# A minibinder interface with a bacterial TUDOR domain protein

The target is the hypervirulence associated protein TUDOR domain-containing protein from Alphaproteobacteria.

Target sequence: MSKTYNKGTTVEWEWGNGTAKGEVQESFTEEVERQIDGNSVKRNADQDNPAYMIEQSDGSRVLKSHSELRKA

Starting binder sequence: SNPSLAGLLYSDLILFIFENGSPGAQDMIKATLRYIVKNESKREALSILREAERRVQRMVDEDPGRTDYEDLLVLVFFYINKAKAK

The predicted pose of the binder on its target:
């Protein structure tokens, strides 16, 4: 089983030619689909590659897979 | 139906920053989107942001493995919603 990030953990990911970071709010170990700002976002998820809802400092949110993240 | 000159220019700027940005690229794009919402009328801000949405949606459709394109699309929707609320 892969490790999961706890709520409150700061993580970062690739974003264009740079990086973005945010704070983990929720994790999922099954396929997840959520409405984020009126847009439907979906991620496959399982115990080996969970997905996370992440919030950034301006209140915007993203849904990312464990494999896309690193601890910031 | 035809994008305004402002919509074309802002879309080009956003995409240039996205593809050529340094570590600050996301912050620069957020600042640009906030400027549009703050300084344009509701109608004009939405027109500009819908053009950006259209172009980024095409990027997502053409390269579905690029999840950062999906992230950019969601960010544009975040600011569309801010413009709708003004």
């Amino acid at each position: 089983m892969s490790k999961t990030y706890n709520k409150g953990t700061t993580v970062e990911w690739e974003w264009g030619n740079g990086t973005a970071k945010g704070e983990v709010q929720e994790s999922f170990t099954e396929e997840v689909e959520r409405q984020i700002d009126g847009n439907s976002v979906k991620r496959n998820a399982d115990q080996d590659n969970p997905a996370y809802m992440i919030e950034q400092s301006d209140g915007s949110r993203v849904l990312k897979s464990h494999s896309e993240l690193r601890k910031a | 139906s035809n994008p305004s000159l402002a919509g074309l220019l802002y879309s080009d700027l956003i995409l240039f920053i996205f593809e050529n940005g340094s570590p600050g690229a996301q912050d620069m794009i957020k600042a640009t989107l906030r400027y549009i919402v703050k300084n344009e009328s509701k109608r004009e801000a939405l027109s500009i942001l819908r053009e950006a949405e259209r172009r980024v949606q095409r990027m997502v459709d053409e390269d579905p493995g690029r999840t950062d394109y999906e992230d950019l699309l969601v960010l544009v929707f975040f600011y569309i919603n801010k413009a709708k609320a003004k």

Every statement about binding here is a prediction drawn from a modeled interface, with structures and outcomes alike computed rather than measured.

## Around the target's W15

The first step, Q26->F/D71->E/L72->I in the binder, is predicted to destabilize the complex severely. In the starting design, all three original residues lie against the target's W15. Q26, on helix 2, also hydrogen-bonds to target Q56, while D71, on helix 4, forms a salt bridge with target K64. The variant cannot be placed reliably on the target, so there are no new contacts to compare, and no single replacement can be blamed. The starting design remains the incumbent, the best design so far and the basis for the next step.

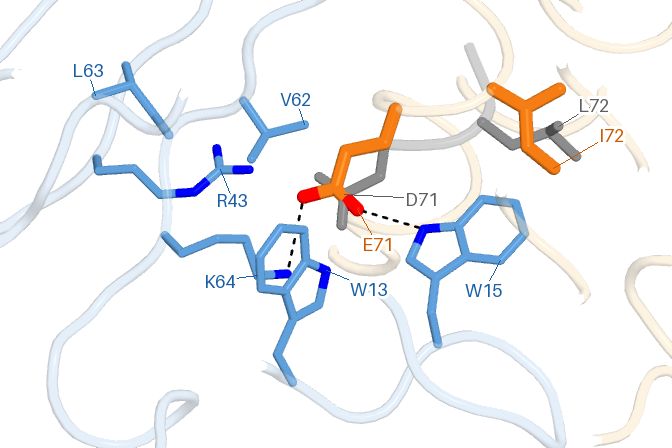
Binder replacements D71->E/L72->I beside target W13, W15, R43, V62, L63 and K64, with old side chains in gray, new ones in orange and target residues in blue. Each close-up shows one of several predicted models, with close polar atoms joined by dashes; only those that persist from model to model count as bonds in the text.

L75->I, on helix 4, is expected to leave affinity essentially unchanged. Isoleucine rests on target W15 just as leucine does, which suggests that either aliphatic shape suits this part of the ring. Elsewhere, binder K30 gains a hydrogen bond to target S60, and binder D71 stops packing against target K64. The incumbent keeps L75.

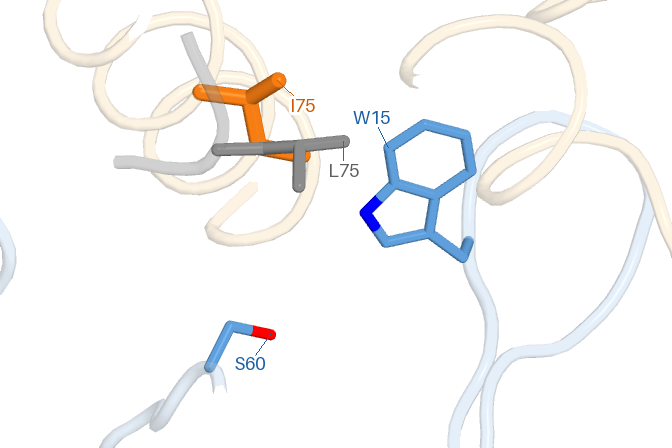
Binder replacement L75->I, with target W15 and S60.

## The target's D37, N39 and D58

F77->S is predicted to stabilize the complex. The phenylalanine on helix 4 leans on target N39, whereas serine hydrogen-bonds to that residue and also fits against target D37. Both neighbors are polar, so a small hydroxyl-bearing side chain plausibly suits them better than a bulky ring. The gain comes even though binder D71 again loses its packing against target K64. This variant becomes the incumbent, and S77 is carried forward.

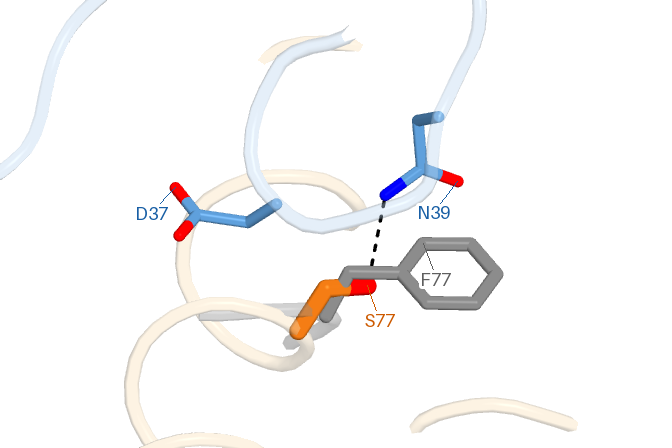
Binder replacement F77->S next to target D37 and N39.

The next step, K30->Q/D68->L/Y79->K, is expected to reduce affinity. Binder K30 hydrogen-bonds to target Q56 and lies along target D58 in a salt bridge, while glutamine offers only a hydrogen bond to D58. Binder D68 and Y79 hydrogen-bond to the target's G16 backbone and D58, respectively, and neither successor finds a lasting partner. Contacts from binder S22 to target N17 and from binder T67 to target E68 also disappear. The thinner polar network probably explains the result, though the cost cannot be divided among the replacements. None is kept.

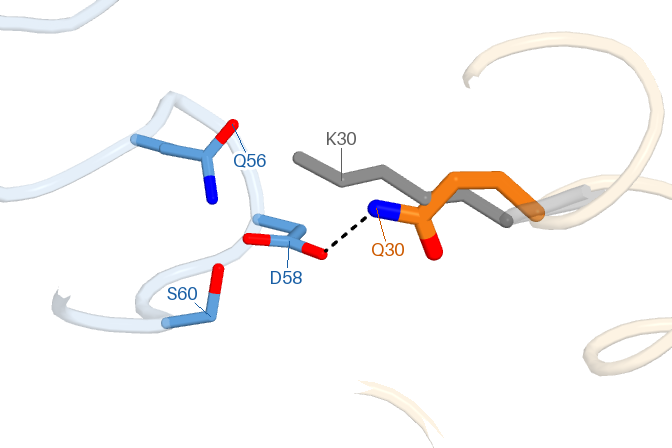
Binder replacement K30->Q, with target Q56, D58 and S60.

## The target's R43 and the surroundings of W15

With T67->Y, the complex is predicted to be about as stable as before. Tyrosine preserves the threonine's packing against target R43 but gives up its hydrogen bond to target E68, and binder S22 parts from target N17. The position appears to have room for a larger side chain without profiting from it, and T67 stays.

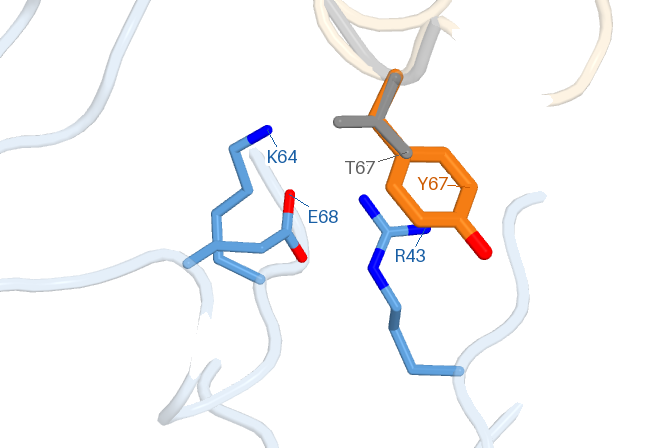
Binder replacement T67->Y among target R43, K64 and E68.

Q26->V/L72->I/N81->L is predicted to destabilize the complex. Valine keeps contact with target W15 and reaches target A20, but cannot make the glutamine's hydrogen bond to target Q56. Isoleucine at binder position 72 still meets W15. At position 81, leucine merely rests against target D37, to which asparagine hydrogen-bonds. Putting a nonpolar group beside a carboxylate may be costly, but this step does not isolate that effect. The incumbent stands.

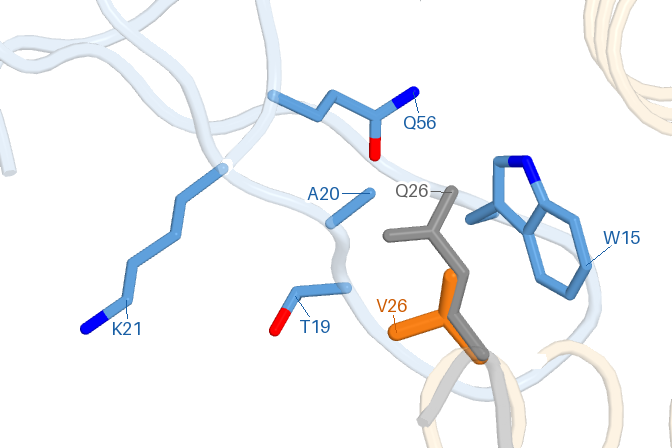
Binder replacement Q26->V, with target W15, T19, A20, K21 and Q56.

Little change in affinity is expected from E70->Q. The glutamate touches target V41 and forms a salt bridge with target R43, and the glutamine exchanges these contacts for a hydrogen bond to R43. Binder S22 also loses its hold on target N17. A neutral hydrogen-bond acceptor seems to be an adequate partner for the arginine, but it brings no advantage, so E70 is retained.

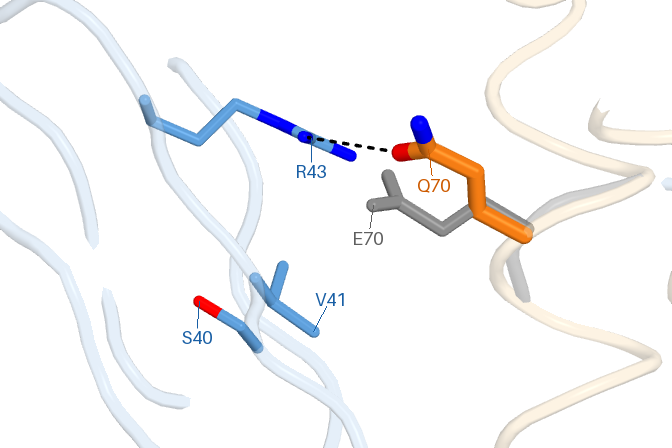
Binder replacement E70->Q beside target S40, V41 and R43.

D71->L is expected to reduce affinity sharply. In the incumbent, the aspartate sits against target W15 and pairs with the positive charge of target K64. Leucine is similar in size but cannot form that salt bridge, and the variant yields no trustworthy bound arrangement. Because this replacement is made alone, it marks D71 as an important residue, most likely through its carboxylate. The aspartate stays.

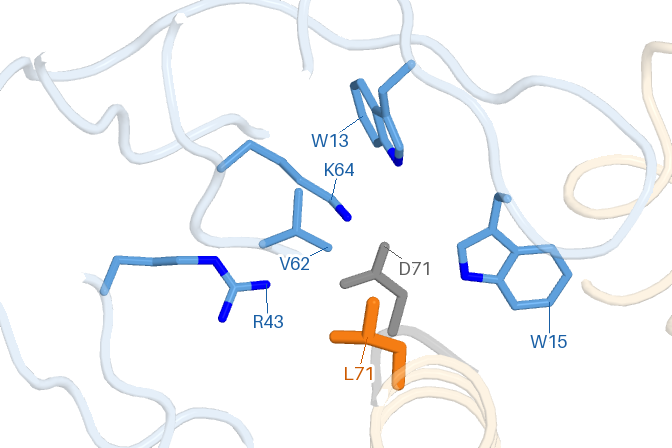
Binder replacement D71->L, with target W13, W15, R43, V62 and K64.

## Charged patches at the target's D37, D58 and R43

A large destabilization of the complex is predicted for A25->I/K30->R/F78->N. On helix 2, contact increases: isoleucine lies on target W15 and G16 where alanine only grazes W15, and arginine keeps the lysine's interactions with target Q56 and D58 while adding a hydrogen bond to target S60. On helix 4, however, F78 spreads across target D37, D58, G59 and S60, whereas asparagine reaches only D37, albeit with a hydrogen bond. Binder S22 also leaves target N17. Losing the ring's broad coverage is a plausible cause, although the other replacements may contribute. All three are dropped.

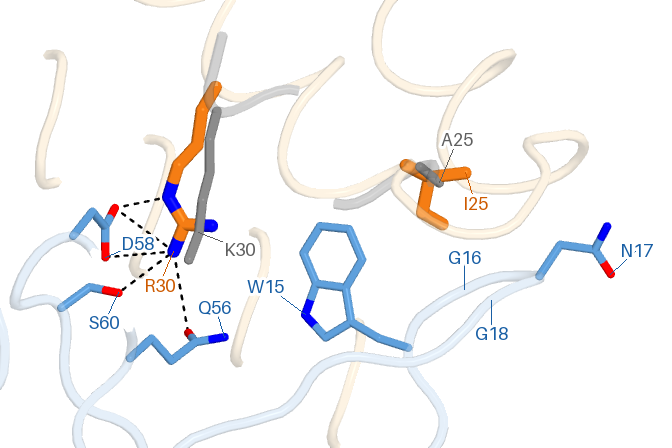
Binder replacements A25->I/K30->R, with target W15, G16, N17, G18, Q56, D58 and S60.

E70->R is predicted to destabilize the complex. It puts a positive charge close to target R43 in place of a salt bridge. Packing is also lost between binder S22, D71 and L73 and target N17, W15 and N39, respectively, though binder K30 gains a hydrogen bond to target S60. Since neutral glutamine is tolerated here, repulsion is a likelier explanation than the missing salt bridge alone. The incumbent is unchanged.

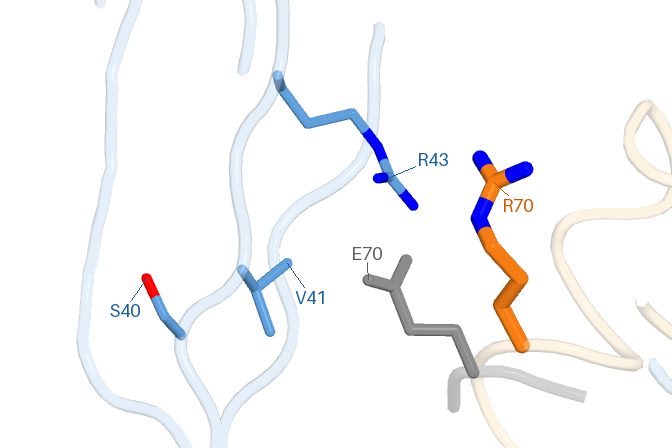
Binder replacement E70->R beside target S40, V41 and R43.

## Helix 2 at the target's W15 and A20

Q26->N is expected to enhance affinity greatly. Shorter by one methylene group, asparagine stays on target W15 and adds packing against target A20. The hydrogen bond to target Q56 goes, as does the salt bridge between binder K30 and target D58. A compact amide may simply fit this site better, but the contacts do not explain the size of the gain. Valine reaches the same target residues in an earlier, unfavorable step, where accompanying replacements obscure its own effect. The design with N26 and S77 becomes the incumbent.

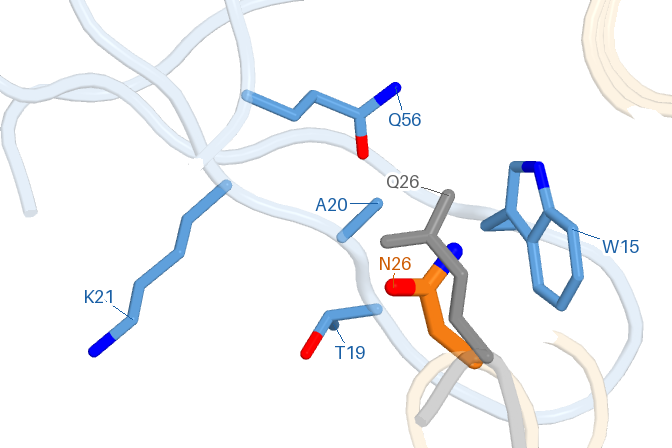
Binder replacement Q26->N, with target W15, T19, A20, K21 and Q56.

## Helix 4 along the target's acidic loops

The step E19->D/S77->R/K82->E is predicted to destabilize the complex strongly. Arginine lies against target N39 but lacks the serine's hydrogen bond to it and its contact with target D37. Binder D19 makes a backbone hydrogen bond with target N17, which E19 only brushes, and binder E82 loses the faint contact of K82 with target D58.

The wider interface shifts as well. Binder N26, E70 and D71 stop packing against target A20, V41 and W15, respectively, while binder A25, K30 and T67 gain interactions with target W15, D58 and K64. Removing the serine may matter, as may bringing a negative charge toward D58, but the effects cannot be separated. The variant is set aside.

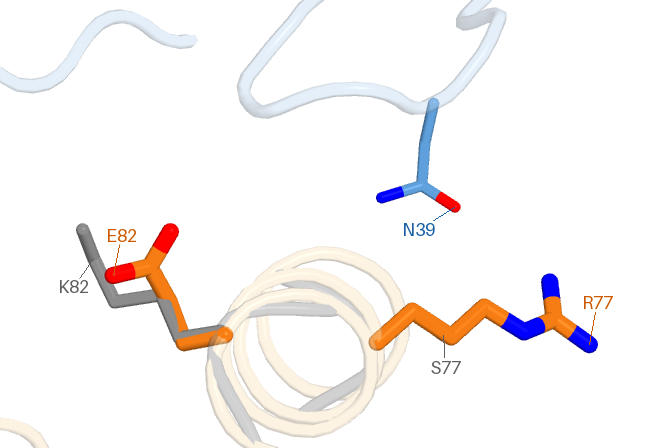
Binder replacements S77->R/K82->E with target N39, the old binder superimposed on the new pose.

On its own, S77->V is expected to reduce affinity by a wide margin. Valine touches both target D37 and N39, but it has no hydroxyl for the hydrogen bond to N39, and binder L73 also loses contact with that asparagine. Together with the comparison against phenylalanine, this suggests that the site favors a small hydrogen-bonding group over nonpolar bulk. S77 remains.

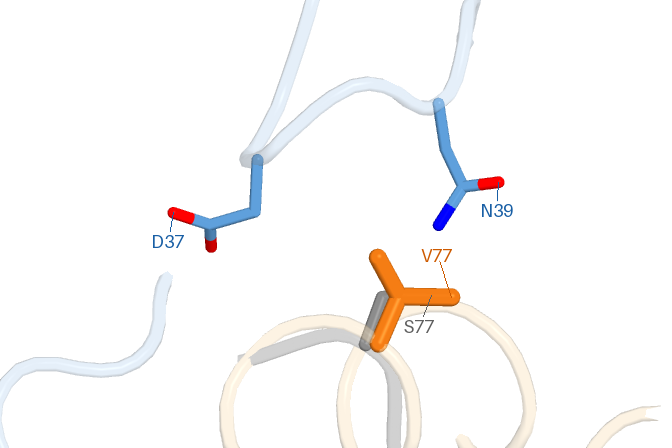
Binder replacement S77->V next to target D37 and N39.

Reduced affinity is expected from F78->R. Arginine still covers target D37, G59 and S60, and it adds a salt bridge to D37 and a hydrogen bond to the backbone of target D58. Binder K30, T67 and D68 gain contacts too. Against this, the ring's packing on D58 disappears, along with the hydrogen bond from binder Y79 to that residue. The new polar interactions may fail to repay the cost of desolvating and ordering a flexible, charged side chain. The incumbent keeps F78.

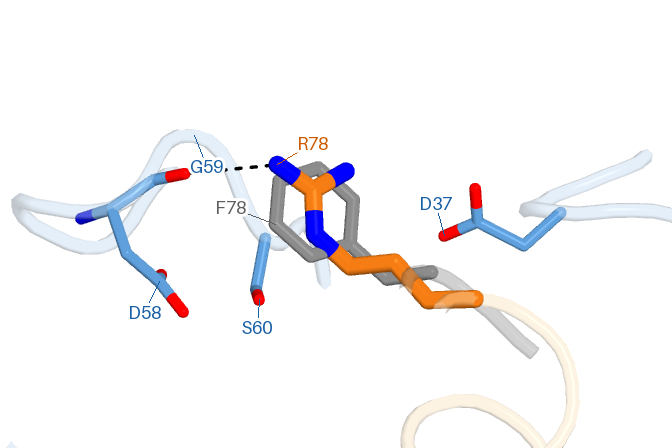
Binder replacement F78->R, with target D37, D58, G59 and S60.

## The target's N17 loop and neighboring strands

S22->G/I29->V/E53->K is predicted to stabilize the complex. Glycine, in a binder loop, skims target N17 and G18 much as serine does, and valine keeps the isoleucine's contact with target W15. On helix 3, K53 just reaches target N39, whereas E53 has no persistent partner. Packing on W15 is redistributed, with binder A25 joining and binder D71 and L75 withdrawing, and binder T67 gains a hydrogen bond to target K64. These modest changes offer no clear explanation and single out no replacement. All three pass into the new incumbent.

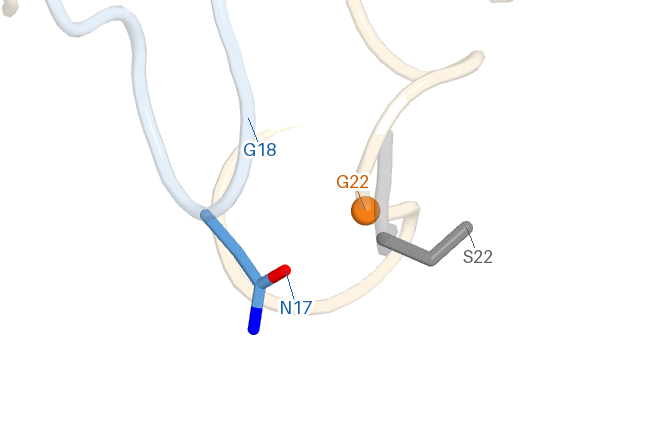
Binder replacement S22->G beside target N17 and G18.

K53->T/D71->P/N81->S is expected to reduce affinity drastically. In the incumbent, D71 hydrogen-bonds to target W13, nestles against target V62 and K64, and forms a salt bridge with K64. Proline makes only a glancing contact with target W15 and, lacking a backbone NH, may also distort helix 4. Serine at position 81 loses the hydrogen bond to target D37, threonine at position 53 has no steady contact, and binder T67 loses its hydrogen bonds to target K64 and E68, although binder L75 returns to W15. The result for D71->L makes the proline the leading suspect, but it is not tested alone. The incumbent is retained.

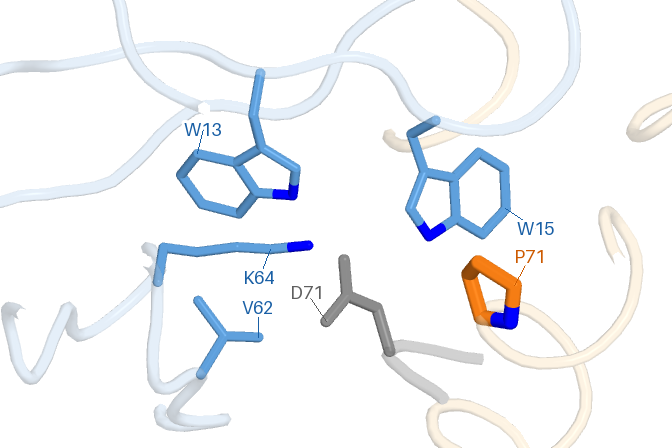
Binder replacement D71->P, with target W13, W15, V62 and K64.

## The interface as a whole

The best design overall carries S22->G/Q26->N/I29->V/E53->K/F77->S. Its interface is modeled with confidence, and its affinity is predicted to be far higher than that of the starting design.

Final binder sequence: SNPSLAGLLYSDLILFIFENGGPGANDMVKATLRYIVKNESKREALSILREAKRRVQRMVDEDPGRTDYEDLLVLVSFYINKAKAK

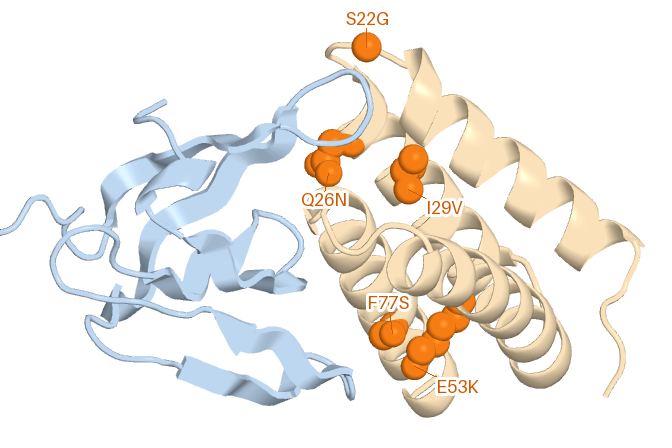
The whole final complex, with the target in pale blue, the binder in pale orange and the side chains that differ from the start as orange spheres.

The predictions favor a binder that surrounds the target's W15, here with F18, A25, N26, V29 and L72. Within this group, the clearest preference is for the short amide of asparagine at position 26, which also reaches target A20. Binder F18 adds a backbone hydrogen bond to target N17, and binder K30, D68 and Y79 supply polar contacts that are costly to replace together.

On helix 4, the predictions favor aspartate at 71 facing target K64, a small hydroxyl side chain at 77 facing target N39, and an aromatic ring at 78 spanning target D37 and D58 through S60. Position 70 accepts either glutamate or glutamine opposite target R43, while tyrosine at 67 and isoleucine at 75 are tolerated without benefit. The models argue against a nonpolar residue at 71 or 77, a positive charge at 70, and trading the ring at 78 for a polar or charged side chain, even one that adds a salt bridge.